Client: How does a helical minibinder grip a sheet where hydrophobic valine, isoleucine and leucine lie among charged side chains that prefer water? My target is a DUF3224 family protein from Nitrososphaeraceae.

Target: MDSTFATINTNSLDSEAIDLGDPFFVQQYQADVEKPKTINMSVTGSFTGRGILNGTVTISVEGNATETLRNNETSYLQGTAKYVTDSGDGVASYKFEAIGTYNPDGTFESRGSAVFNDGATGELSPLSNTVGIYKDRVDSSGNSTFLMWHWK

Starting binder: SEEELEELEEELEELEDKEETARNAIKAMKEWGLPEEQIEKVEKFLKKVLSRKSEVKKEIKELQ

The predicted pose of the binder on its target:
């Protein structure tokens, strides 16, 4: 019997696998846990948070997100975020897009991308024109954790 | 001196915010199972914040 599917050498793929390393940003925030009530309904809101960049730089985060419910368990997320260092001289911003899932235990988890705008300043200037990928987890009380990795 | 006290009180408030942010980050990193080396970076930052916080509290007390 002739296989119509080529065998993939997993050792070769492992040597070329993407290595994200450690997350460069860890953020906590309080989320509104209100789920959109109707499939294709969109809900827009603002958010704020605090985080640490590269283990040493404290960051204030603010932004806006739009959530669109695609089915009973799945939402599409898009929005913008702005990072400001405590000194105020570091500023960066990005647009994000993600898919999120409502779990039976009342938690919400999402995975997405962040595309940083040109023009980041100060300590945040290396973020200019970079791409990050992120994971986000919201517990049933709205306590939220956000992690981001550089896409190398 | 009154100006010095106000500046120290502002710094203390900033340090308390940095402490909270670092403690929350460490908790999250542990819950996510991140490498200890990365967690240690934030723990070192927290130690610096706590050390400076202790110094500021002492200076405030000496000015009162």
């Amino acid at each position: 019997m002739d296989s119509t599917f080529a065998t993939i050498n997993t050792n070769s793929l492992d040597s070329e696998a993407i290595d994200l390393g450690d997350p460069f940003f860890v953020q906590q925030y309080q989320a509104d846990v209100e789920k959109p009530k109707t499939i294709n309904m969109s809900v827009t809101g603002s958010f704020t948070g605090r985080g640490i960049l590269n283990g040493t730089v404290t960051i204030s985060v603010e932004g806006n997100a739009t959530e669109t419910l695609r089915n009973n368990e799945t939402s599409y997320l898009q929005g913008t975020a702005k990072y400001v260092t405590d000194s105020g001289d570091g500023v960066a911003s990005y647009k994000f897009e993600a898919i999120g899932t409502y779990n039976p235990d009342g938690t919400f988890e999402s995975r997405g991308s962040a595309v940083f705008n040109d023009g980041a300043t100060g300590e945040l200037s290396p973020l200019s024109n970079t791409v990050g990928i992120y994971k986000d987890r919201v517990d049933s009380s709205g306590n939220s954790t956000f992690l981001m990795w550089h896409w190398k | 001196s009154e100006e010095e006290l106000e500046e120290l009180e502002e710094e203390l408030e900033e340090l308390e915010d940095k402490e909270e942010t670092a403690r929350n980050a460490i908790k999250a990193m542990k819950e996510w199972g991140l490498p200890e080396e990365q967690i240690e970076k934030v723990e070192k930052f927290l130690k610096k914040v706590l050390s400076r916080k202790s110094e500021v509290k002492k200076e405030i007390k000496e000015l009162q």

Consultant: Two binder helices and their connecting loop lie across the target's strands and neighbouring loops. Every structure and outcome here is a model's prediction, untested by experiment.

Client: What does A28L do in the binder's first helix?

Consultant: Predicted affinity decreases. Ala28 touches target Thr145, and leucine also reaches target Val26 and Gln28. The added contact does not explain the loss, though the space may suit a smaller residue.

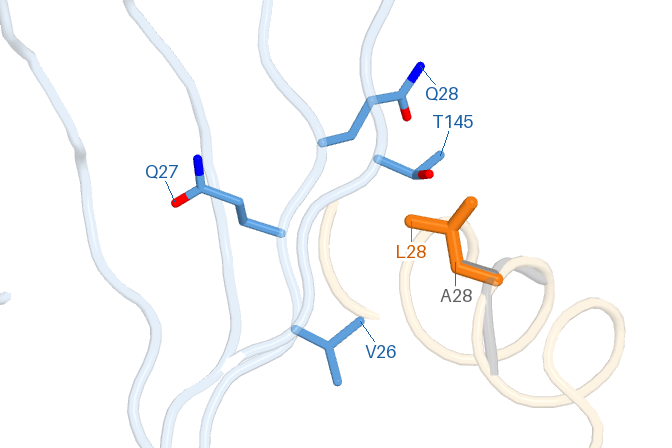
A28L beside target Val26, Gln27, Gln28 and Thr145, with the old side chain gray, the new one orange and target residues blue. The close-ups each come from a single predicted structure, whose polar contacts are dashed; the text follows the consensus of the predictions, so the two can differ.

Client: And D17L, earlier in that helix?

Consultant: This variant is superior by the score and becomes the incumbent. Asp17 forms a salt bridge with target Arg50, whereas leucine rests against that arginine. Its long side chain offers nonpolar surface, which may be worth more than an exposed charge pair.

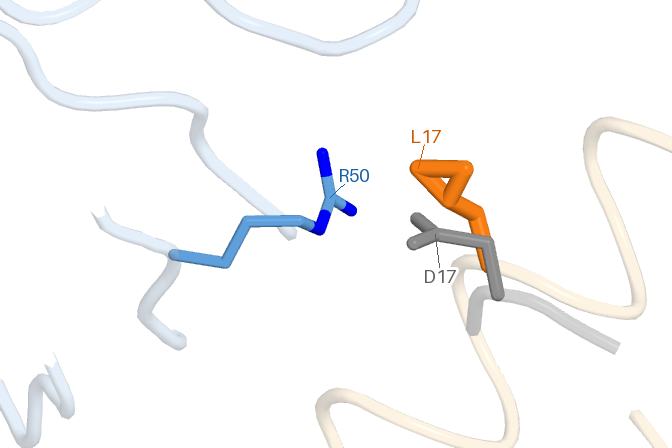
D17L beside target Arg50.

Client: What about T21S with F45S, one in each helix?

Consultant: Binding becomes much less likely, by the model, which cannot place the binder reliably. In the incumbent, Thr21 hydrogen-bonds to target Arg50, and Phe45 covers target Ile52, Thr56 and Thr58. Both serines remove nonpolar surface, so either could be responsible.

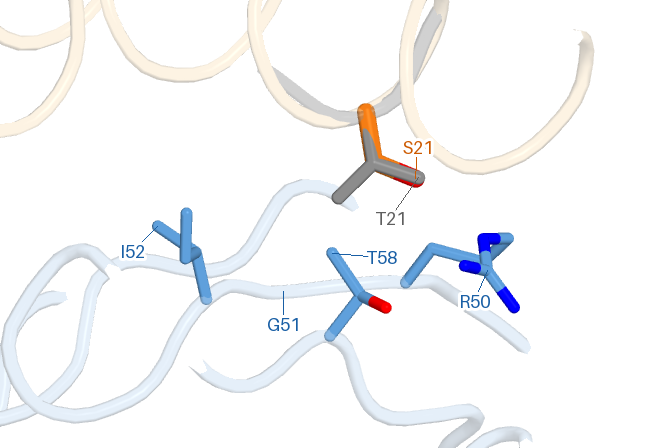
T21S laid onto the earlier pose, near target Arg50, Gly51, Ile52 and Thr58.

Client: Suppose L17D accompanies V42L in the second helix?

Consultant: The pair is inferior by the score. Asp17 regains its bridge to target Arg50 but sits near the like-charged target Asp86, and binder Lys18 loses its bonds to target Thr58 and Asp86. Residue 42 shifts from target Gly55 to Ile52. Undoing the earlier gain may be explanation enough.

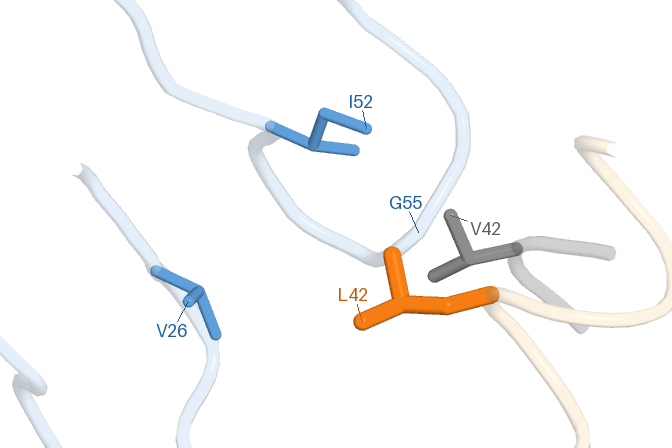
V42L near target Val26, Ile52 and Gly55.

Client: How does L17F fare with K18Y?

Consultant: Predicted affinity falls sharply, and no dependable arrangement emerges. Leu17 leans on target Arg50, while Lys18 bonds to target Thr58 and Asp86. Adjacent rings might crowd this polar patch, and tyrosine cannot replace the salt bridge.

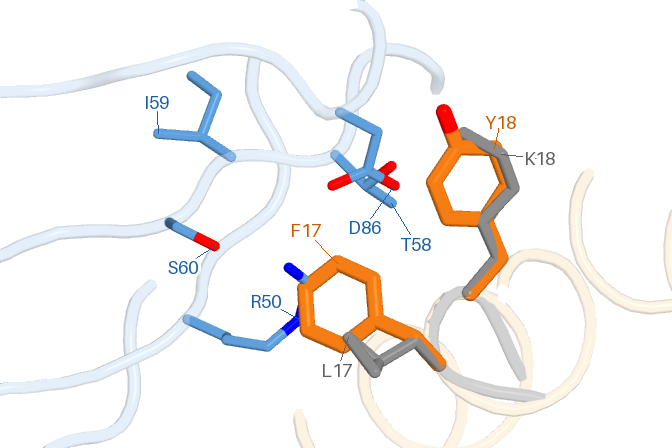
L17F and K18Y laid onto the earlier pose, near target Arg50, Thr58 and Asp86.

Client: And T21E alone?

Consultant: The variant is far inferior by the score, with its placement uncertain. Thr21 fits against target Arg50, Gly51 and Thr58 and supplies a hydrogen bond. Glutamate could in principle pair with the arginine, but is probably too long and too costly to bury here.

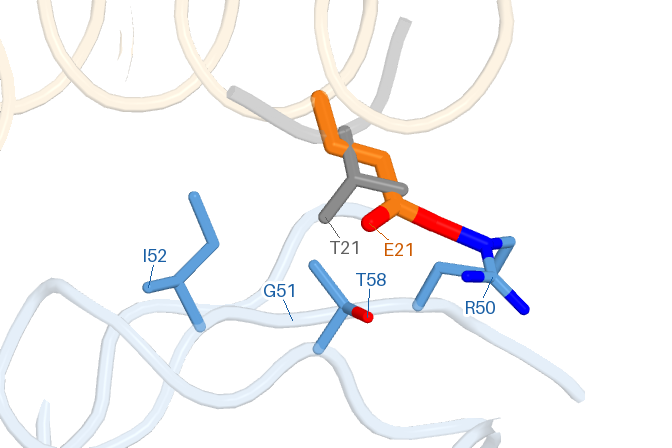
T21E near target Arg50, Gly51, Ile52 and Thr58.

Client: What happens with L17D and K18D together?

Consultant: By the model, this binder is far less likely to bind. Unlike leucine, Asp17 only grazes target Arg50. Asp18 bridges to that arginine and keeps the hydrogen bond to target Thr58, but now faces target Asp86 with a like charge. Repulsion and lost nonpolar contact may both contribute.

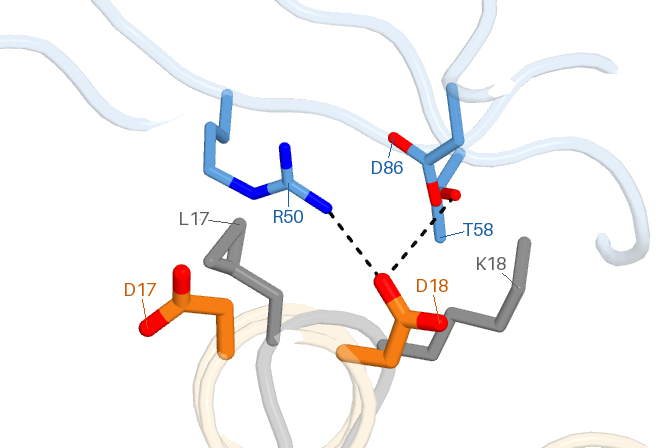
L17D and K18D beside target Arg50, Thr58 and Asp86.

Client: What of L17E with W32T, at the first helix's end?

Consultant: Predicted affinity is essentially unchanged, so the incumbent stays. Glu17 hardly reaches target Arg50. Trp32 contacts target Lys135, Arg137, Thr145 and Leu147, while threonine merely brushes Leu147. The contacts do not explain why so much can go at so little cost.

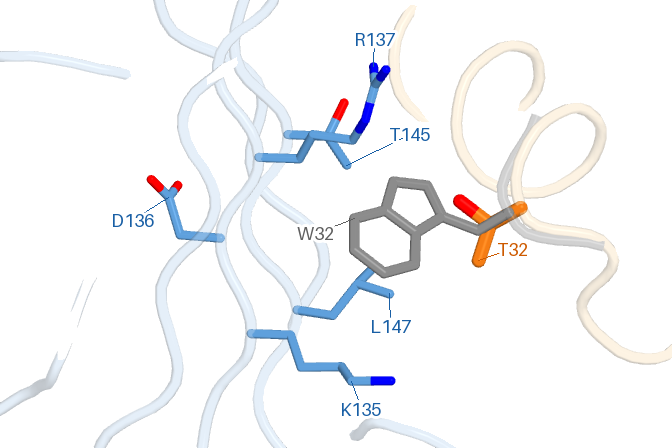
W32T near target Lys135, Arg137, Thr145 and Leu147.

Client: And L17H by itself?

Consultant: It is inferior by the score. Histidine gives up most of leucine's contact with target Arg50, and binder Lys18 loses its hydrogen bond to target Thr58. The polar ring seems a poorer match for the arginine's flank.

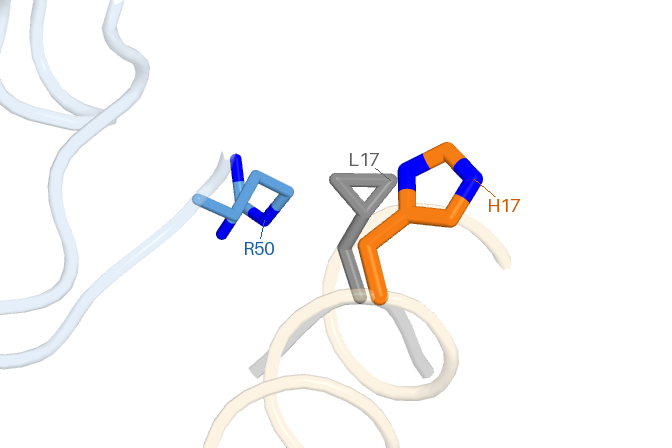
L17H beside target Arg50.

Client: How about E14M and A25I, both in the first helix?

Consultant: Predicted affinity increases, and both carry forward. Glu14 scarcely meets target Asp86, whereas methionine lies against it without a like charge. Ala25 only skims the sheet, but isoleucine reaches target Val26, Gln27, Gln28, Gly51 and Ile52. Filling that largely nonpolar patch plausibly helps, though the credit cannot be divided.

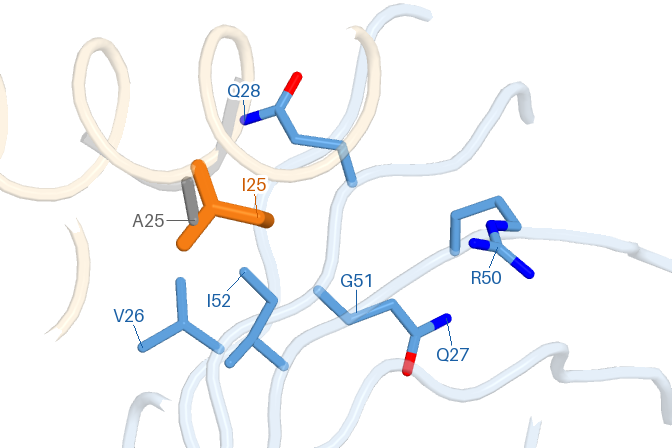
A25I among target Val26, Gln27, Gln28, Arg50, Gly51 and Ile52.

Client: What if L17F joins L34Q in the binder's loop?

Consultant: The model finds binding much less likely and settles on no trustworthy pose. The incumbent has Leu17 against target Arg50 and Leu34 against target Pro23 and Leu147. Either a bulky ring at the first site or a polar amide at the second could be the cause.

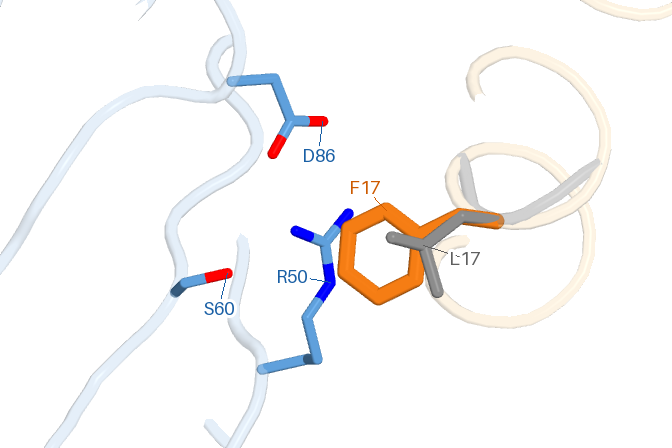
L17F laid onto the earlier pose, near target Arg50, Ser60 and Asp86.

Client: And L34Y alone?

Consultant: Predicted affinity decreases steeply. Tyrosine keeps contact with target Leu147 and hydrogen-bonds to target Thr145, but leaves target Pro23. Binder Thr21, Ala28 and Trp32 also lose contacts, suggesting that the larger side chain displaces the first helix.

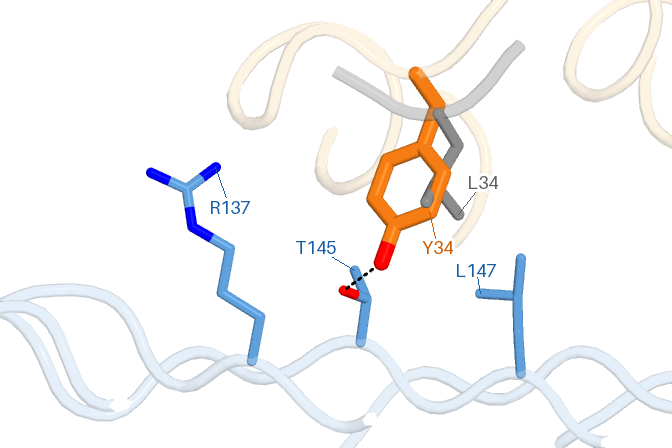
L34Y near target Arg137, Thr145 and Leu147, with the old binder laid onto the new pose.

Client: What does Q38Y do in the second helix?

Consultant: It is about level by the score and is not kept. Like glutamine, tyrosine lies against target Asp22 and Pro23 and hydrogen-bonds to the proline's backbone. Either side chain apparently serves this loop.

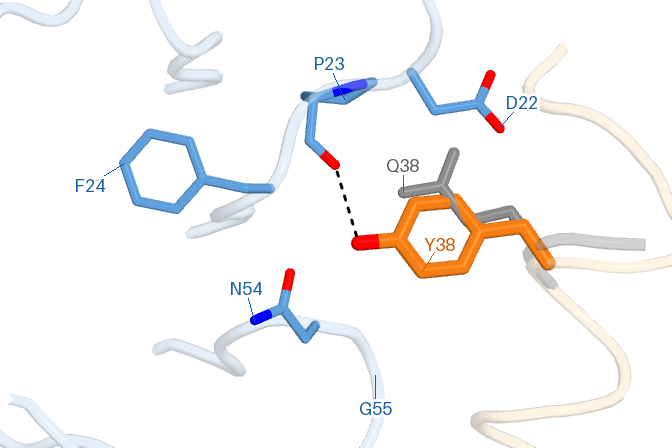
Q38Y near target Asp22, Pro23, Phe24, Asn54 and Gly55.

Client: And L17W combined with I25D?

Consultant: That variant is far inferior by the score. Tryptophan spreads from target Arg50 to Thr58, Ile59, Ser60 and Asp86. Asp25 hydrogen-bonds to target Gln28 and the Ile52 backbone, but puts a charge against target Val26 and Ile52, which is probably costly. Binder Lys18 and Thr21 also lose hydrogen bonds.

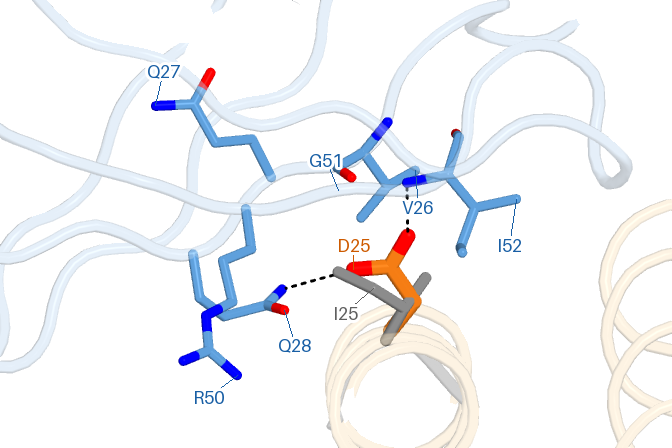
I25D among target Val26, Gln27, Gln28, Arg50, Gly51 and Ile52.

Client: How do L17F and F45W fare together?

Consultant: Predicted affinity drops greatly, leaving the binder's position unresolved. Larger rings replace Leu17, beside target Arg50, and Phe45, over target Thr56 and Thr58. Each variant with Phe17 has lost its pose, which makes that residue suspect, but it never appears alone.

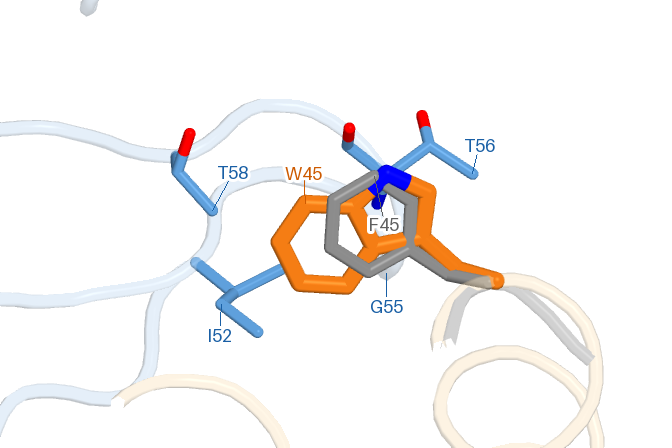
F45W laid onto the earlier pose, near target Ile52, Gly55, Thr56 and Thr58.

Client: What about P35R in the loop, with F45L?

Consultant: This pair is more likely to bind, by the model, and gives the new incumbent. Pro35 has little contact with target Asp22, whereas arginine forms a salt bridge with it. Leu45 trades target Thr58 for Ile52 while keeping Thr56, and binder Val42 also reaches Ile52. The charge pair, the aliphatic fit or both may account for the gain.

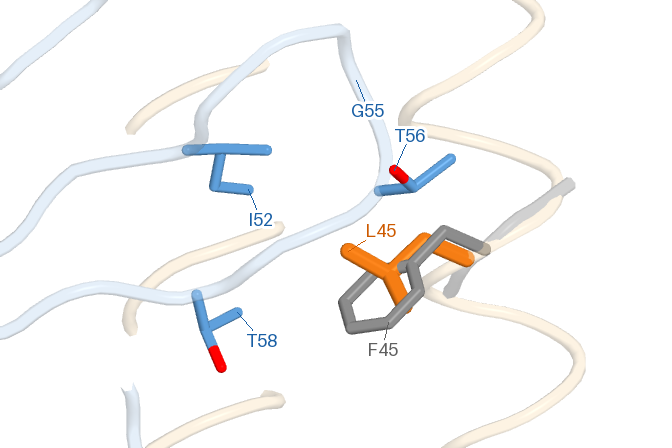
F45L near target Ile52, Gly55, Thr56 and Thr58.

Client: And A22E in the first helix, with V42L?

Consultant: Predicted affinity decreases markedly. Binder residue 22 stays marginal to the target as either alanine or glutamate. Leu42 keeps valine's contact with target Ile52 but leaves Gly55, and binder Leu45 loses Ile52. Leucine may disturb that cluster, though the added charge could matter too.

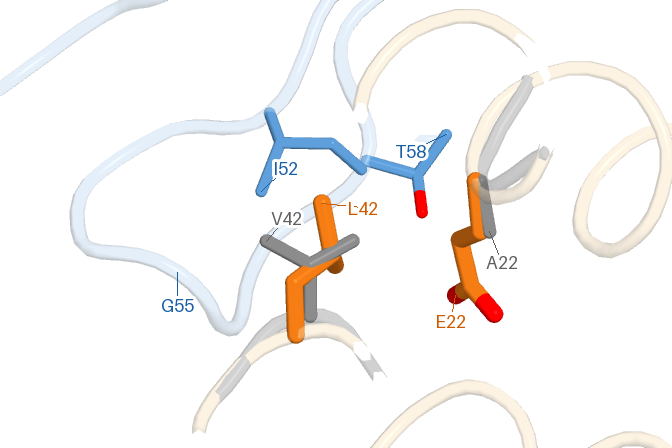
A22E and V42L near target Ile52, Gly55 and Thr58.

Client: What comes of L17I with M29L?

Consultant: By the score, it is far inferior. Residue 17 still meets target Arg50 and residue 29 still meets target Val26, so their own contacts explain little. Binder Val42 loses target Ile52 and Gly55, hinting that altered branching shifts the helices.

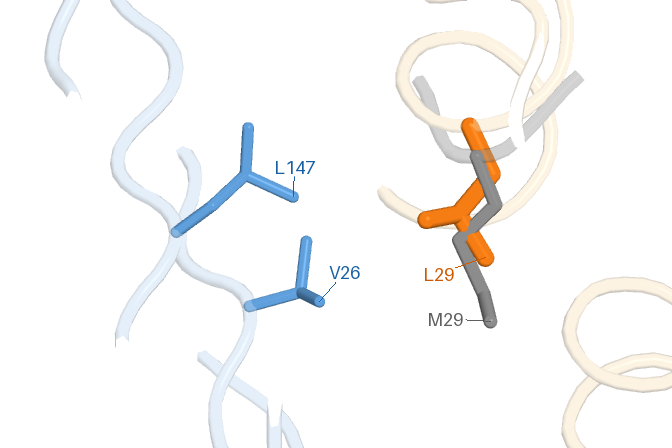
M29L near target Val26 and Leu147.

Client: And K18L with V42I?

Consultant: Binding is far less likely, by the model, and the pose is unreliable. In the incumbent, Lys18 lies against target Asp86 and Val42 against target Ile52 and Gly55. Removing the positive charge or enlarging the valine could each upset the fit.

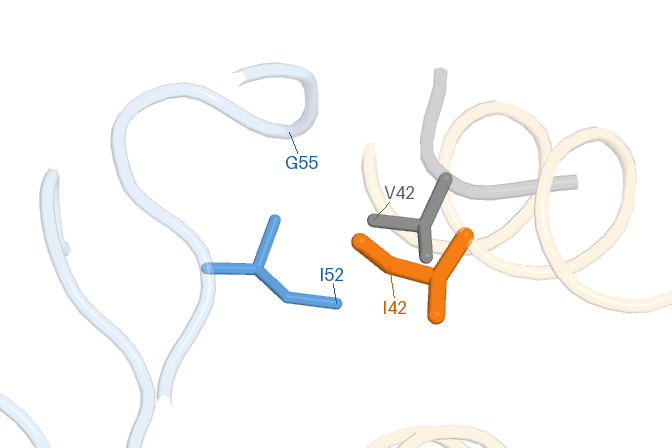
V42I near target Ile52 and Gly55.

Client: Which design comes out best overall?

Consultant: The one carrying E14M, D17L, A25I, P35R and F45L. Its predicted affinity is far above the starting binder's, and its interface is modelled with confidence.

Final binder: SEEELEELEEELEMLELKEETARNIIKAMKEWGLREEQIEKVEKLLKKVLSRKSEVKKEIKELQ

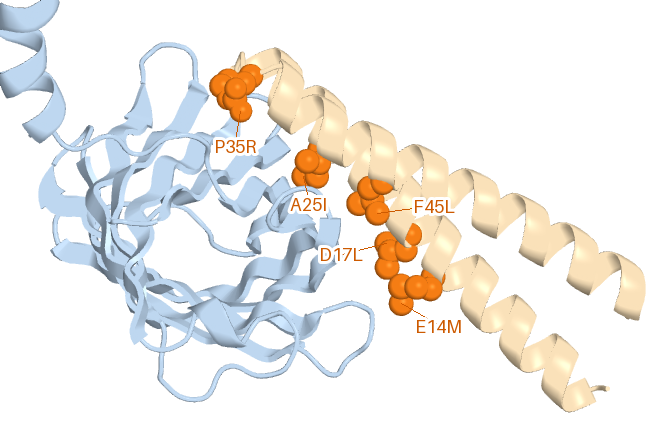
The final complex, with the target pale blue, the binder pale orange and side chains that differ from the start as orange spheres.

Client: So what does this target want from a binder?

Consultant: The predictions favor a close-fitting nonpolar centre, with binder Ile25, Met29, Val42 and Leu45 covering the region around target Val26 and Ile52. Target Arg50 suits leucine at binder position 17 and a compact, hydrogen-bonding threonine at 21. At the edges, the best design sets Met14 and Lys18 against target Asp86, Arg35 against target Asp22, and Leu34 against target Pro23. Position 38 accepts glutamine or tyrosine, and Trp32 may be less essential than its broad contact suggests.

The predictions disfavor glutamate at binder position 21, leucine at 28, tyrosine at 34, and aspartate or histidine at 17. On evidence from paired substitutions only, they also argue against large aromatics at 17, replacing Lys18, an acid at 25 and enlarging Val42.